Mutations in a minibinder against a YCII-related protein

The target is a YCII-related domain-containing protein from Acetobacteraceae.

Target sequence: MPQYVVIAWDGTDAGAPARRLAARPAHLDNVAPMVEAGRLKIGGAIVDEAGGMIGSVCILDVASREELDHWLATDPYVTGKVWQKIEVHPMRIAVQARHG

Starting binder sequence: SIRERIKELVLADGMSLETFDWTYDKLENDQPNELRQLERFAEAGEEEAAIDYAKAAQGEVEWLAKN

A model of the two together, with the target as the first chain:
């Protein structure tokens, strides 16, 4: 299956942290089945020096770019205007920690 | 204290004391990074941002308690 990294950045306005926090429950609900299915391999927040969330990194193993594009178009961080800039790059996972 | 300042802002906006106390305690115990962000807004005098963030935090801690 093709693999992608998504690097997404929140807005820099004073309202951006509240928008992320307001959308976060719906976002976590939206990604949970992707995690269970093995399609979202890693998801996490990018943080500033003070620990505030300012963006996201997602590493995905999906059937196609079209599937990824659909998810991005429907995710609460996109529809809720949390992510203002989104980068998508094909990639290959070379090393990954194993956990049981 | 910064807790008292945040309380004043959110009560003036309509949040009940019971909801404020519960939300703040949940943030302090379970979501300290989010509490720090709220405190930073209040410390900086960003009152509207602090209120908006506190209301978003209330929704998140309610969701966490339910799930």
């Amino acid at each position: 299956m093709p693999q992608y990294v998504v690097i997404a950045w929140d807005g820099t306005d004073a309202g951006a942290p509240a928008r992320r926090l307001a959308a976060r429950p719906a976002h976590l609900d939206n990604v949970a089945p992707m995690v269970e299915a093995g399609r979202l391999k890693i998801g996490g927040a990018i943080v500033d020096e003070a620990g505030g969330m300012i963006g996201s990194v997602c590493i995905l193993d999906v059937a196609s770019r079209e599937e990824l594009d659909h998810w991005l178009a429907t995710d609460p961080y996109v529809t809720g205007k949390v992510w203002q800039k989104i980068e998508v790059h094909p990639m290959r996972i070379a090393v990954q920690a194993r956990h049981g | 204290s910064i807790r008292e300042r945040i309380k004043e802002l959110v009560l003036a906006d309509g949040m009940s004391l019971e909801t404020f106390d519960w939300t703040y305690d949940k943030l302090e115990n379970d979501q300290p990074n989010e509490l720090r962000q709220l405190e930073r807004f209040a410390e900086a005098g960003e009152e509207e941002a602090a209120i908006d963030y506190a209301k978003a935090a209330q929704g998140e801690v309610e969701w966490l308690a339910k799930n």

All structures and effects described here are computed by a structure prediction model rather than measured, and real binding may differ.

The first variant, Y53F/W63Y, gives a predicted gain over the starting binder. Both positions lie on the binder's fourth helix. Without its hydroxyl, the ring at 53 still rests against target P17, A18 and L21. At 63, tyrosine preserves tryptophan's packing on target P25, L28 and D29 and its hydrogen bond to D29, as both side chains pair a ring with a donor. Such similar contacts do not explain the gain or assign it to either mutation. This variant becomes the baseline.

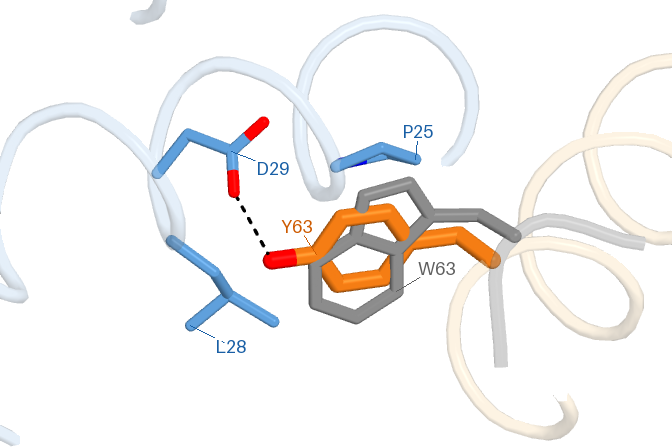
W63Y beside target P25, L28 and D29, with the old side chain in gray, the new in orange and target residues in blue. Here and below, any dashes link polar atoms that lie close in one sampled model; the description keeps to bonds found in a majority of the models.

Q31W/E46D brings a large predicted loss. Both are binder loop residues at the rim of the interface, Q31 grazing target R24 and E46 grazing target A14. With a bulky ring at one and a shorter acid at the other, the binder can no longer be placed reliably, and its few original contacts there do not reveal why.

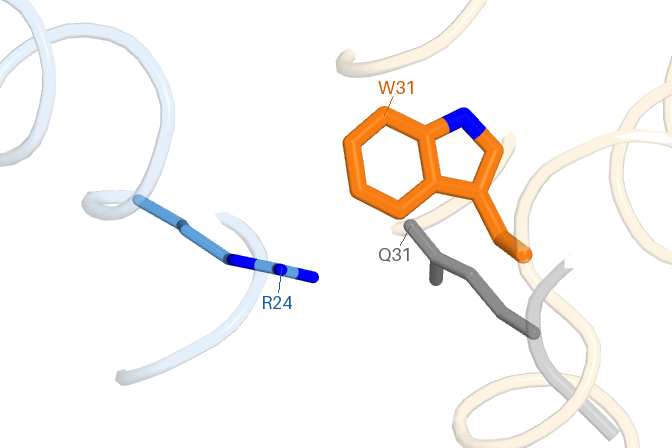
Q31W near target R24.

F41Y/E60K/Y63L is strongly disfavored by the calculation, and no dependable complex emerges. In the baseline, F41 on the binder's third helix touches target P17, and E60 on the fourth forms a salt bridge with target R24. Lysine would set one positive charge against another, while leucine at 63 cannot hydrogen bond to target D29. Either could contribute, as could the hydroxyl added at 41.

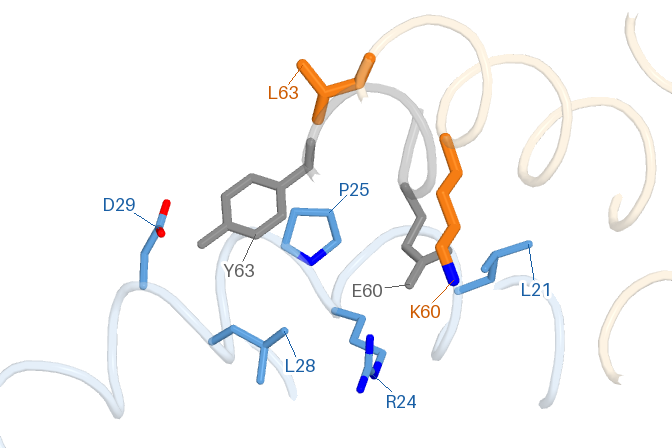
E60K and Y63L with target L21, R24, P25, L28 and D29.

E34Q/E60Y/L64Y underperforms badly in silico. The binder's new Y60 lies against target L21, R24 and P25 and hydrogen bonds to R24, while its third-helix residue 34, now neutral, moves from target M53 to L21. However, Y64 loses leucine's light contact with target R24 and L28, and its neighbor Y63 stops packing on target L28 and D29. The added rings may disturb this end of the helix.

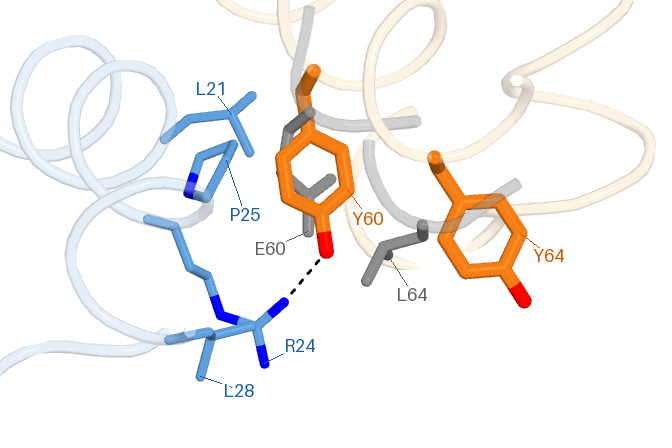
E60Y and L64Y with target L21, R24, P25 and L28.

For E34F/E46Q/F53W, the result is a large predicted loss, with no trustworthy binding mode. The binder gives up acids at 34 and 46 and gains bulk at 34 and 53. Tryptophan may be too large for the surface that phenylalanine covers on target P17, A18 and L21, but its effect cannot be separated from the others.

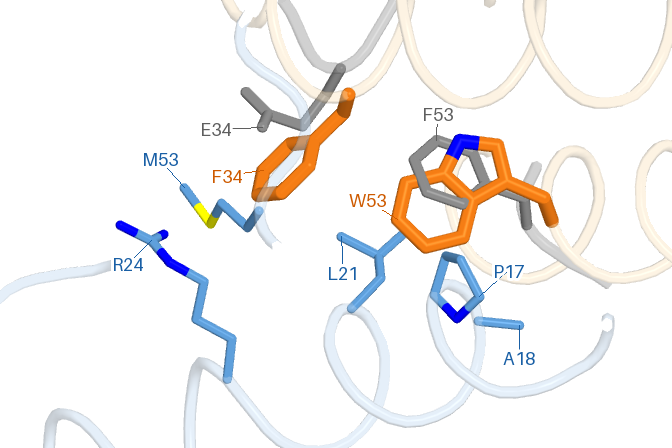
F53W and E34F with target P17, A18, L21, R24 and M53.

The calculation disfavors A49G/E60F/L64Y. Binder F60 covers target L21, R24 and P25, and binder E34 and R40 gain salt bridges to target R24 and D48, respectively. Against this, G49 loses alanine's slight contact with target A14, Y64 again finds no stable partner, and binder F53 slips off target A18. Glycine may also weaken the fourth helix.

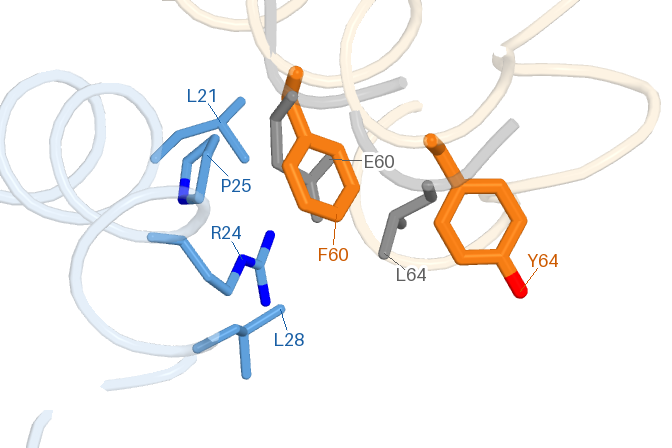
E60F and L64Y with target L21, R24, P25 and L28.

N33D/F53Y/A65E is heavily disfavored by the calculation. The restored binder Y53 touches the same target residues as phenylalanine, and binder position 65 makes no lasting contact before or after. On the third helix, D33 loses asparagine's faint contact with target G51, while binder E34 leaves target M53 and binder Y63 leaves target L28. These small shifts hardly account for so large a drop.

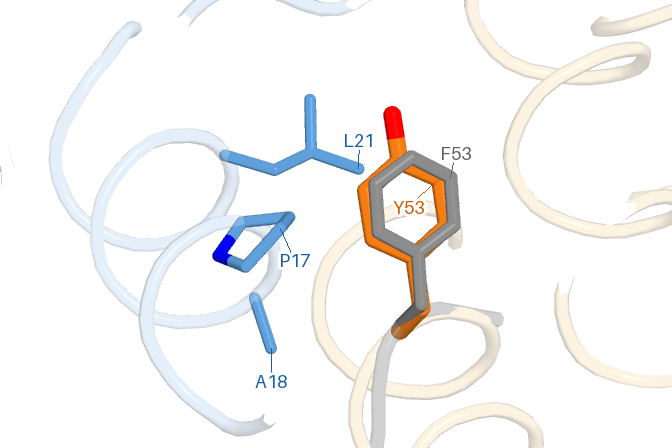
F53Y against target P17, A18 and L21.

With R40I/F53I/A57M, the predicted loss is large, and the binder docks differently. Its residue 40, formerly at the edge of target A50 and G52, now lies against target D69, L72 and A73. Neither I53 nor M57 holds a contact on the target. Removing the ring at 53 may have released the original site, though the new hydrophobic side chains could also favor another surface.

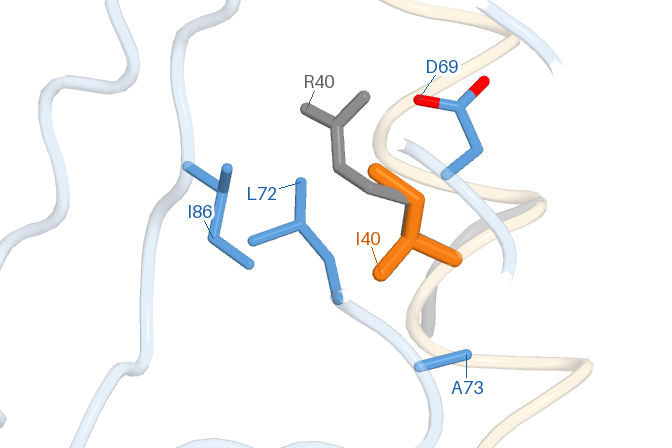
R40I with target D69, L72, A73 and I86, the old binder superimposed on the new pose.

The single mutation E46R underperforms severely in silico, leaving the binder's placement uncertain. The glutamate only brushes target A14, so lost packing is an unlikely explanation. Reversing the charge may instead upset the binder's loop or its electrostatic match to the target.

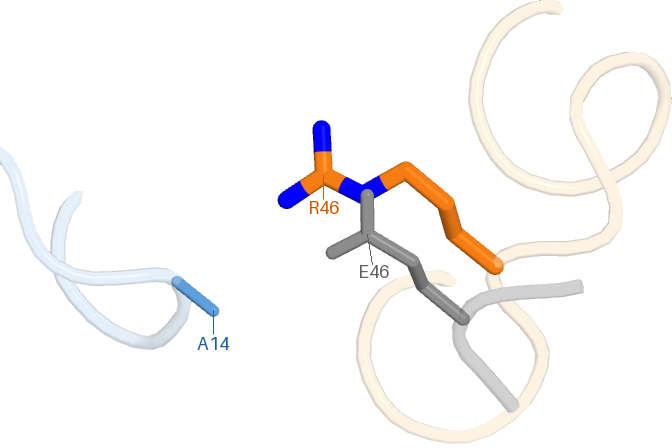
E46R near target A14.

E60Y alone is favored by the calculation. Binder residue 60 keeps its contacts with target L21 and P25 and trades its salt bridge to target R24 for packing against that side chain. Binder E34 leaves target M53 and takes over the salt bridge. The arginine thus has both an aromatic neighbor and a countercharge, a plausible source of the gain. The earlier loss with E34Q/E60Y/L64Y therefore probably involved the accompanying mutations. E60Y joins the baseline.

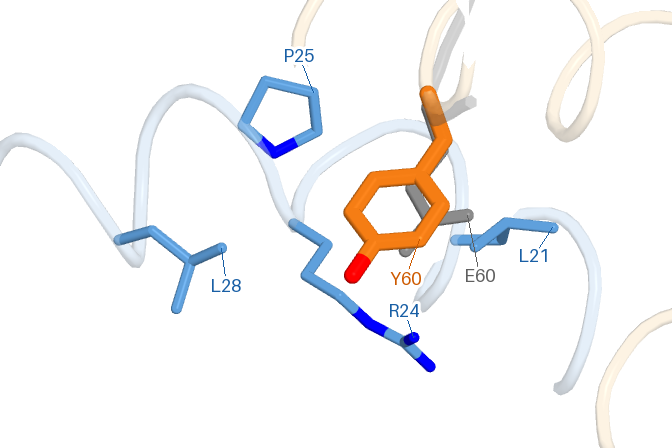
E60Y with target L21, R24, P25 and L28.

E34M/R36W/A56E produces a large predicted loss and no reliable complex. Methionine at binder position 34 cannot form the salt bridge to target R24, and tryptophan at 36 adds bulk near target A50. Binder A56 sits closely against target A18, L21 and A22, a nonpolar patch that probably has little room for a charged glutamate.

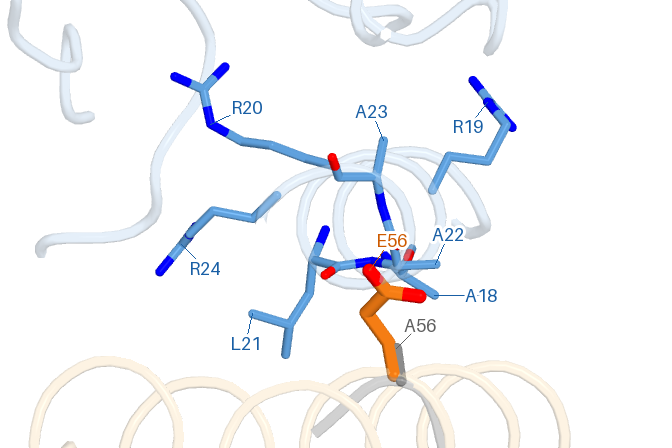
A56E with target A18 through R24, the variant superimposed on the baseline pose.

A49S/F53R also falls far below the baseline in silico, without a well-defined pose. Binder A49 had packed against target A14, and binder F53 against target P17, A18 and L21. Both replacements bring polar groups to these nonpolar contacts, and the arginine's charge would likely be costly to bury.

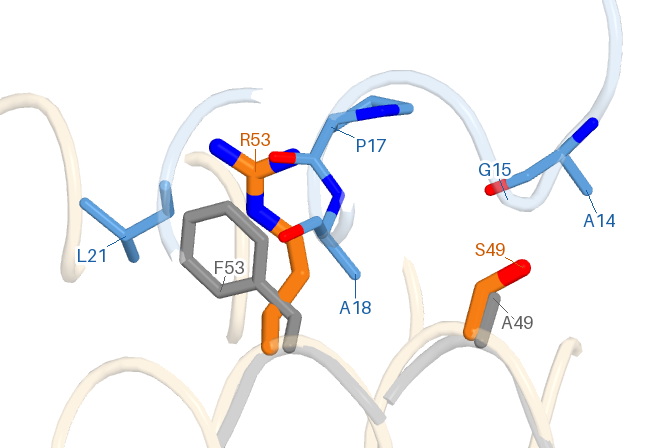
F53R and A49S with target A14, G15, P17, A18 and L21, the variant superimposed on the baseline pose.

F41L/F53Y/A65E outperforms the baseline in silico. Binder L41 gives up phenylalanine's contact with target P17 and only skims A14, while Y53 keeps the usual ring contacts and E65 stays clear of the target. Binder R40 exchanges a backbone hydrogen bond to target A50 for a salt bridge with target D48. Binder E46 settles onto target A14, and binder A56 loses target A18. The smaller leucine may permit this adjustment, but no variant isolates it. F53Y and A65E previously accompanied a large loss, so their effect may depend on context, or N33D may have caused that loss. All three mutations are carried forward.

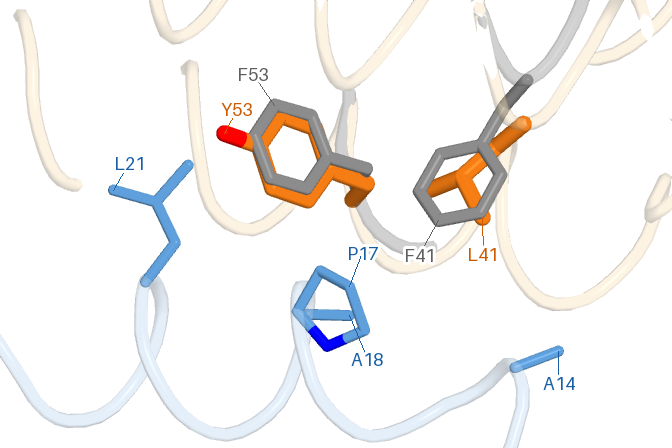
F53Y and F41L with target A14, P17, A18 and L21.

E8R leaves the prediction essentially unchanged. This position on the binder's first helix makes no persistent target contact with either charge, consistent with a neutral result. The baseline keeps E8.

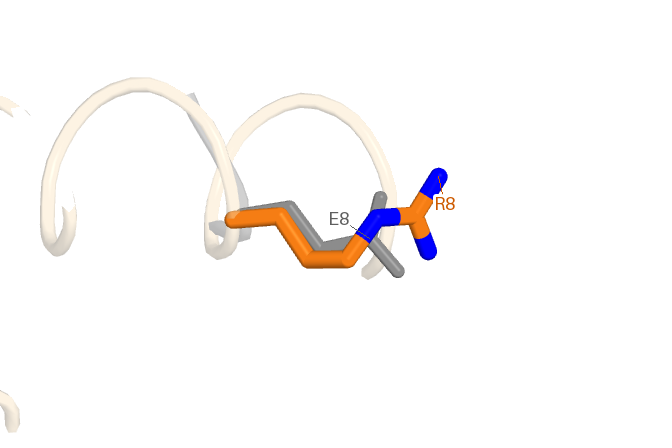
E8R, with no target residue close enough to be shown.

A large predicted loss follows A12K/D52E/Y60E. Binder position 12 remains off the interface, and position 52 still only grazes target A18. The restored binder E60 regains its salt bridge to target R24 but no longer covers P25, while binder E34 and Y63 lose target L21 and L28, respectively. Removing the ring probably contributes, since installing it alone was favorable.

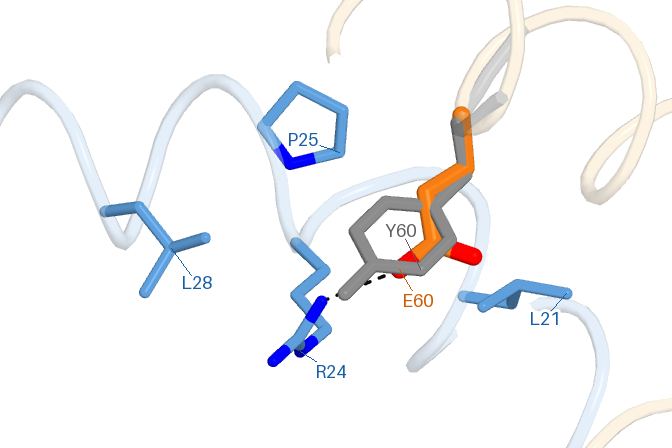
Y60E with target L21, R24, P25 and L28.

The calculation strongly disfavors A56L/G59V and yields no convincing arrangement of the two proteins. Binder A56 fits against target L21 and A22, where even a nonpolar leucine may be too large. Binder G59 has no regular target contact, but a beta-branched valine could strain the helix or its packing.

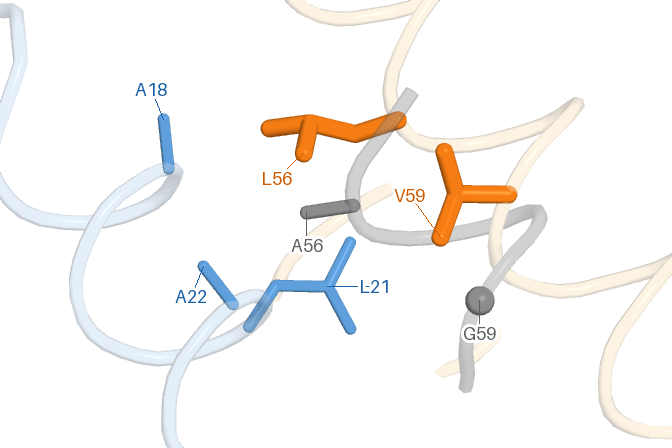
A56L and G59V with target A18, L21 and A22.

E34D/A57T/Y63D underperforms by a wide margin in silico, and the pose is again unresolved. The shorter acid at binder position 34 may not reach target R24, and threonine adds a branched, polar group near target L21. Aspartate at binder position 63 removes the ring from target P25 and L28 and would face a like charge in target D29.

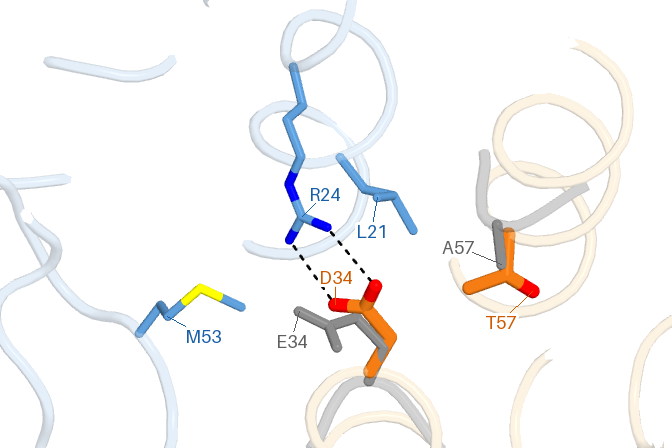
E34D and A57T with target L21, R24 and M53.

D21E/Y53F/Y60E gives a predicted loss. Binder position 21, on the second helix, stays away from the target, and F53 retains tyrosine's contacts. As binder E60 reclaims the salt bridge to target R24, binder E34 abandons R24 and L21 for target M53. This reverses the rearrangement seen with E60Y and again suggests that the ring at 60 matters.

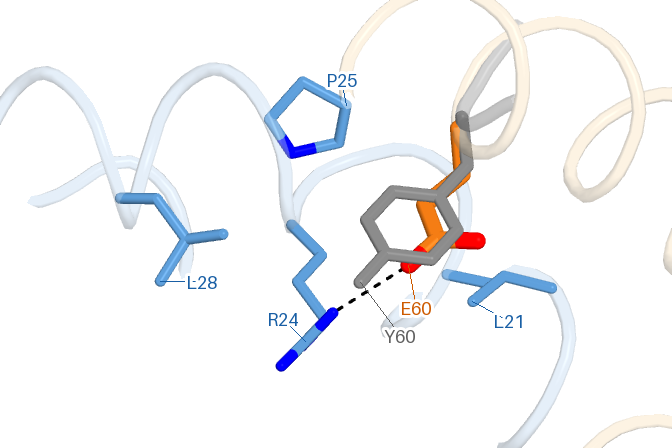
Y60E with target L21, R24, P25 and L28.

The best design is therefore the baseline established by F41L/F53Y/A65E. It differs from the start by F41L/E60Y/W63Y/A65E, position 53 having returned to tyrosine. It far outperforms the starting binder in silico, and its interface is predicted with confidence.

Final binder sequence: SIRERIKELVLADGMSLETFDWTYDKLENDQPNELRQLERLAEAGEEEAAIDYAKAAQGYVEYLEKN

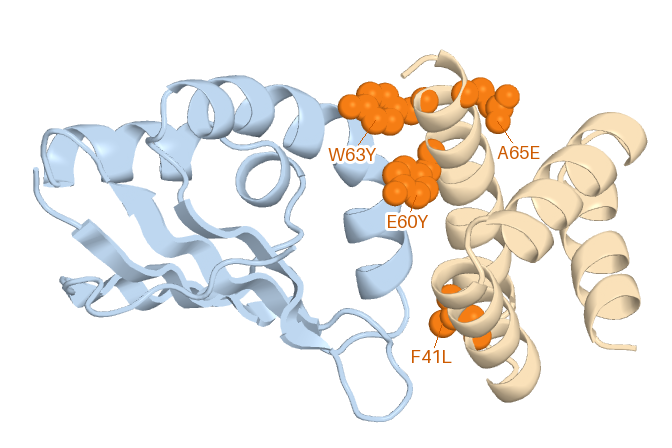
The final complex, with the target in pale blue, the binder in pale orange and side chains that differ from the start as orange spheres.

For this target, the predictions favor a row of aromatic residues along the binder's fourth helix. Position 53 takes tyrosine or phenylalanine against target P17, A18 and L21. Tyrosine at 60, the only gain traced to a single mutation, covers target L21, R24 and P25. Tyrosine at 63 spans target P25 and L28 and hydrogen bonds to D29. Small alanines at binder positions 49 and 56 allow close approach to target A14 and to L21 and A22, respectively. Around this core, binder E34 pairs with target R24, binder R40 with target D48, and binder Q37 and E46 rest on target P17 and A14.

The predictions argue against arginine at binder position 46 and, less firmly because the mutations came in groups, against larger or charged residues at 56, tryptophan or nonaromatic residues at 53, tyrosine at 64, loss of the rings at 60 and 63, and replacement of the glutamate at 34.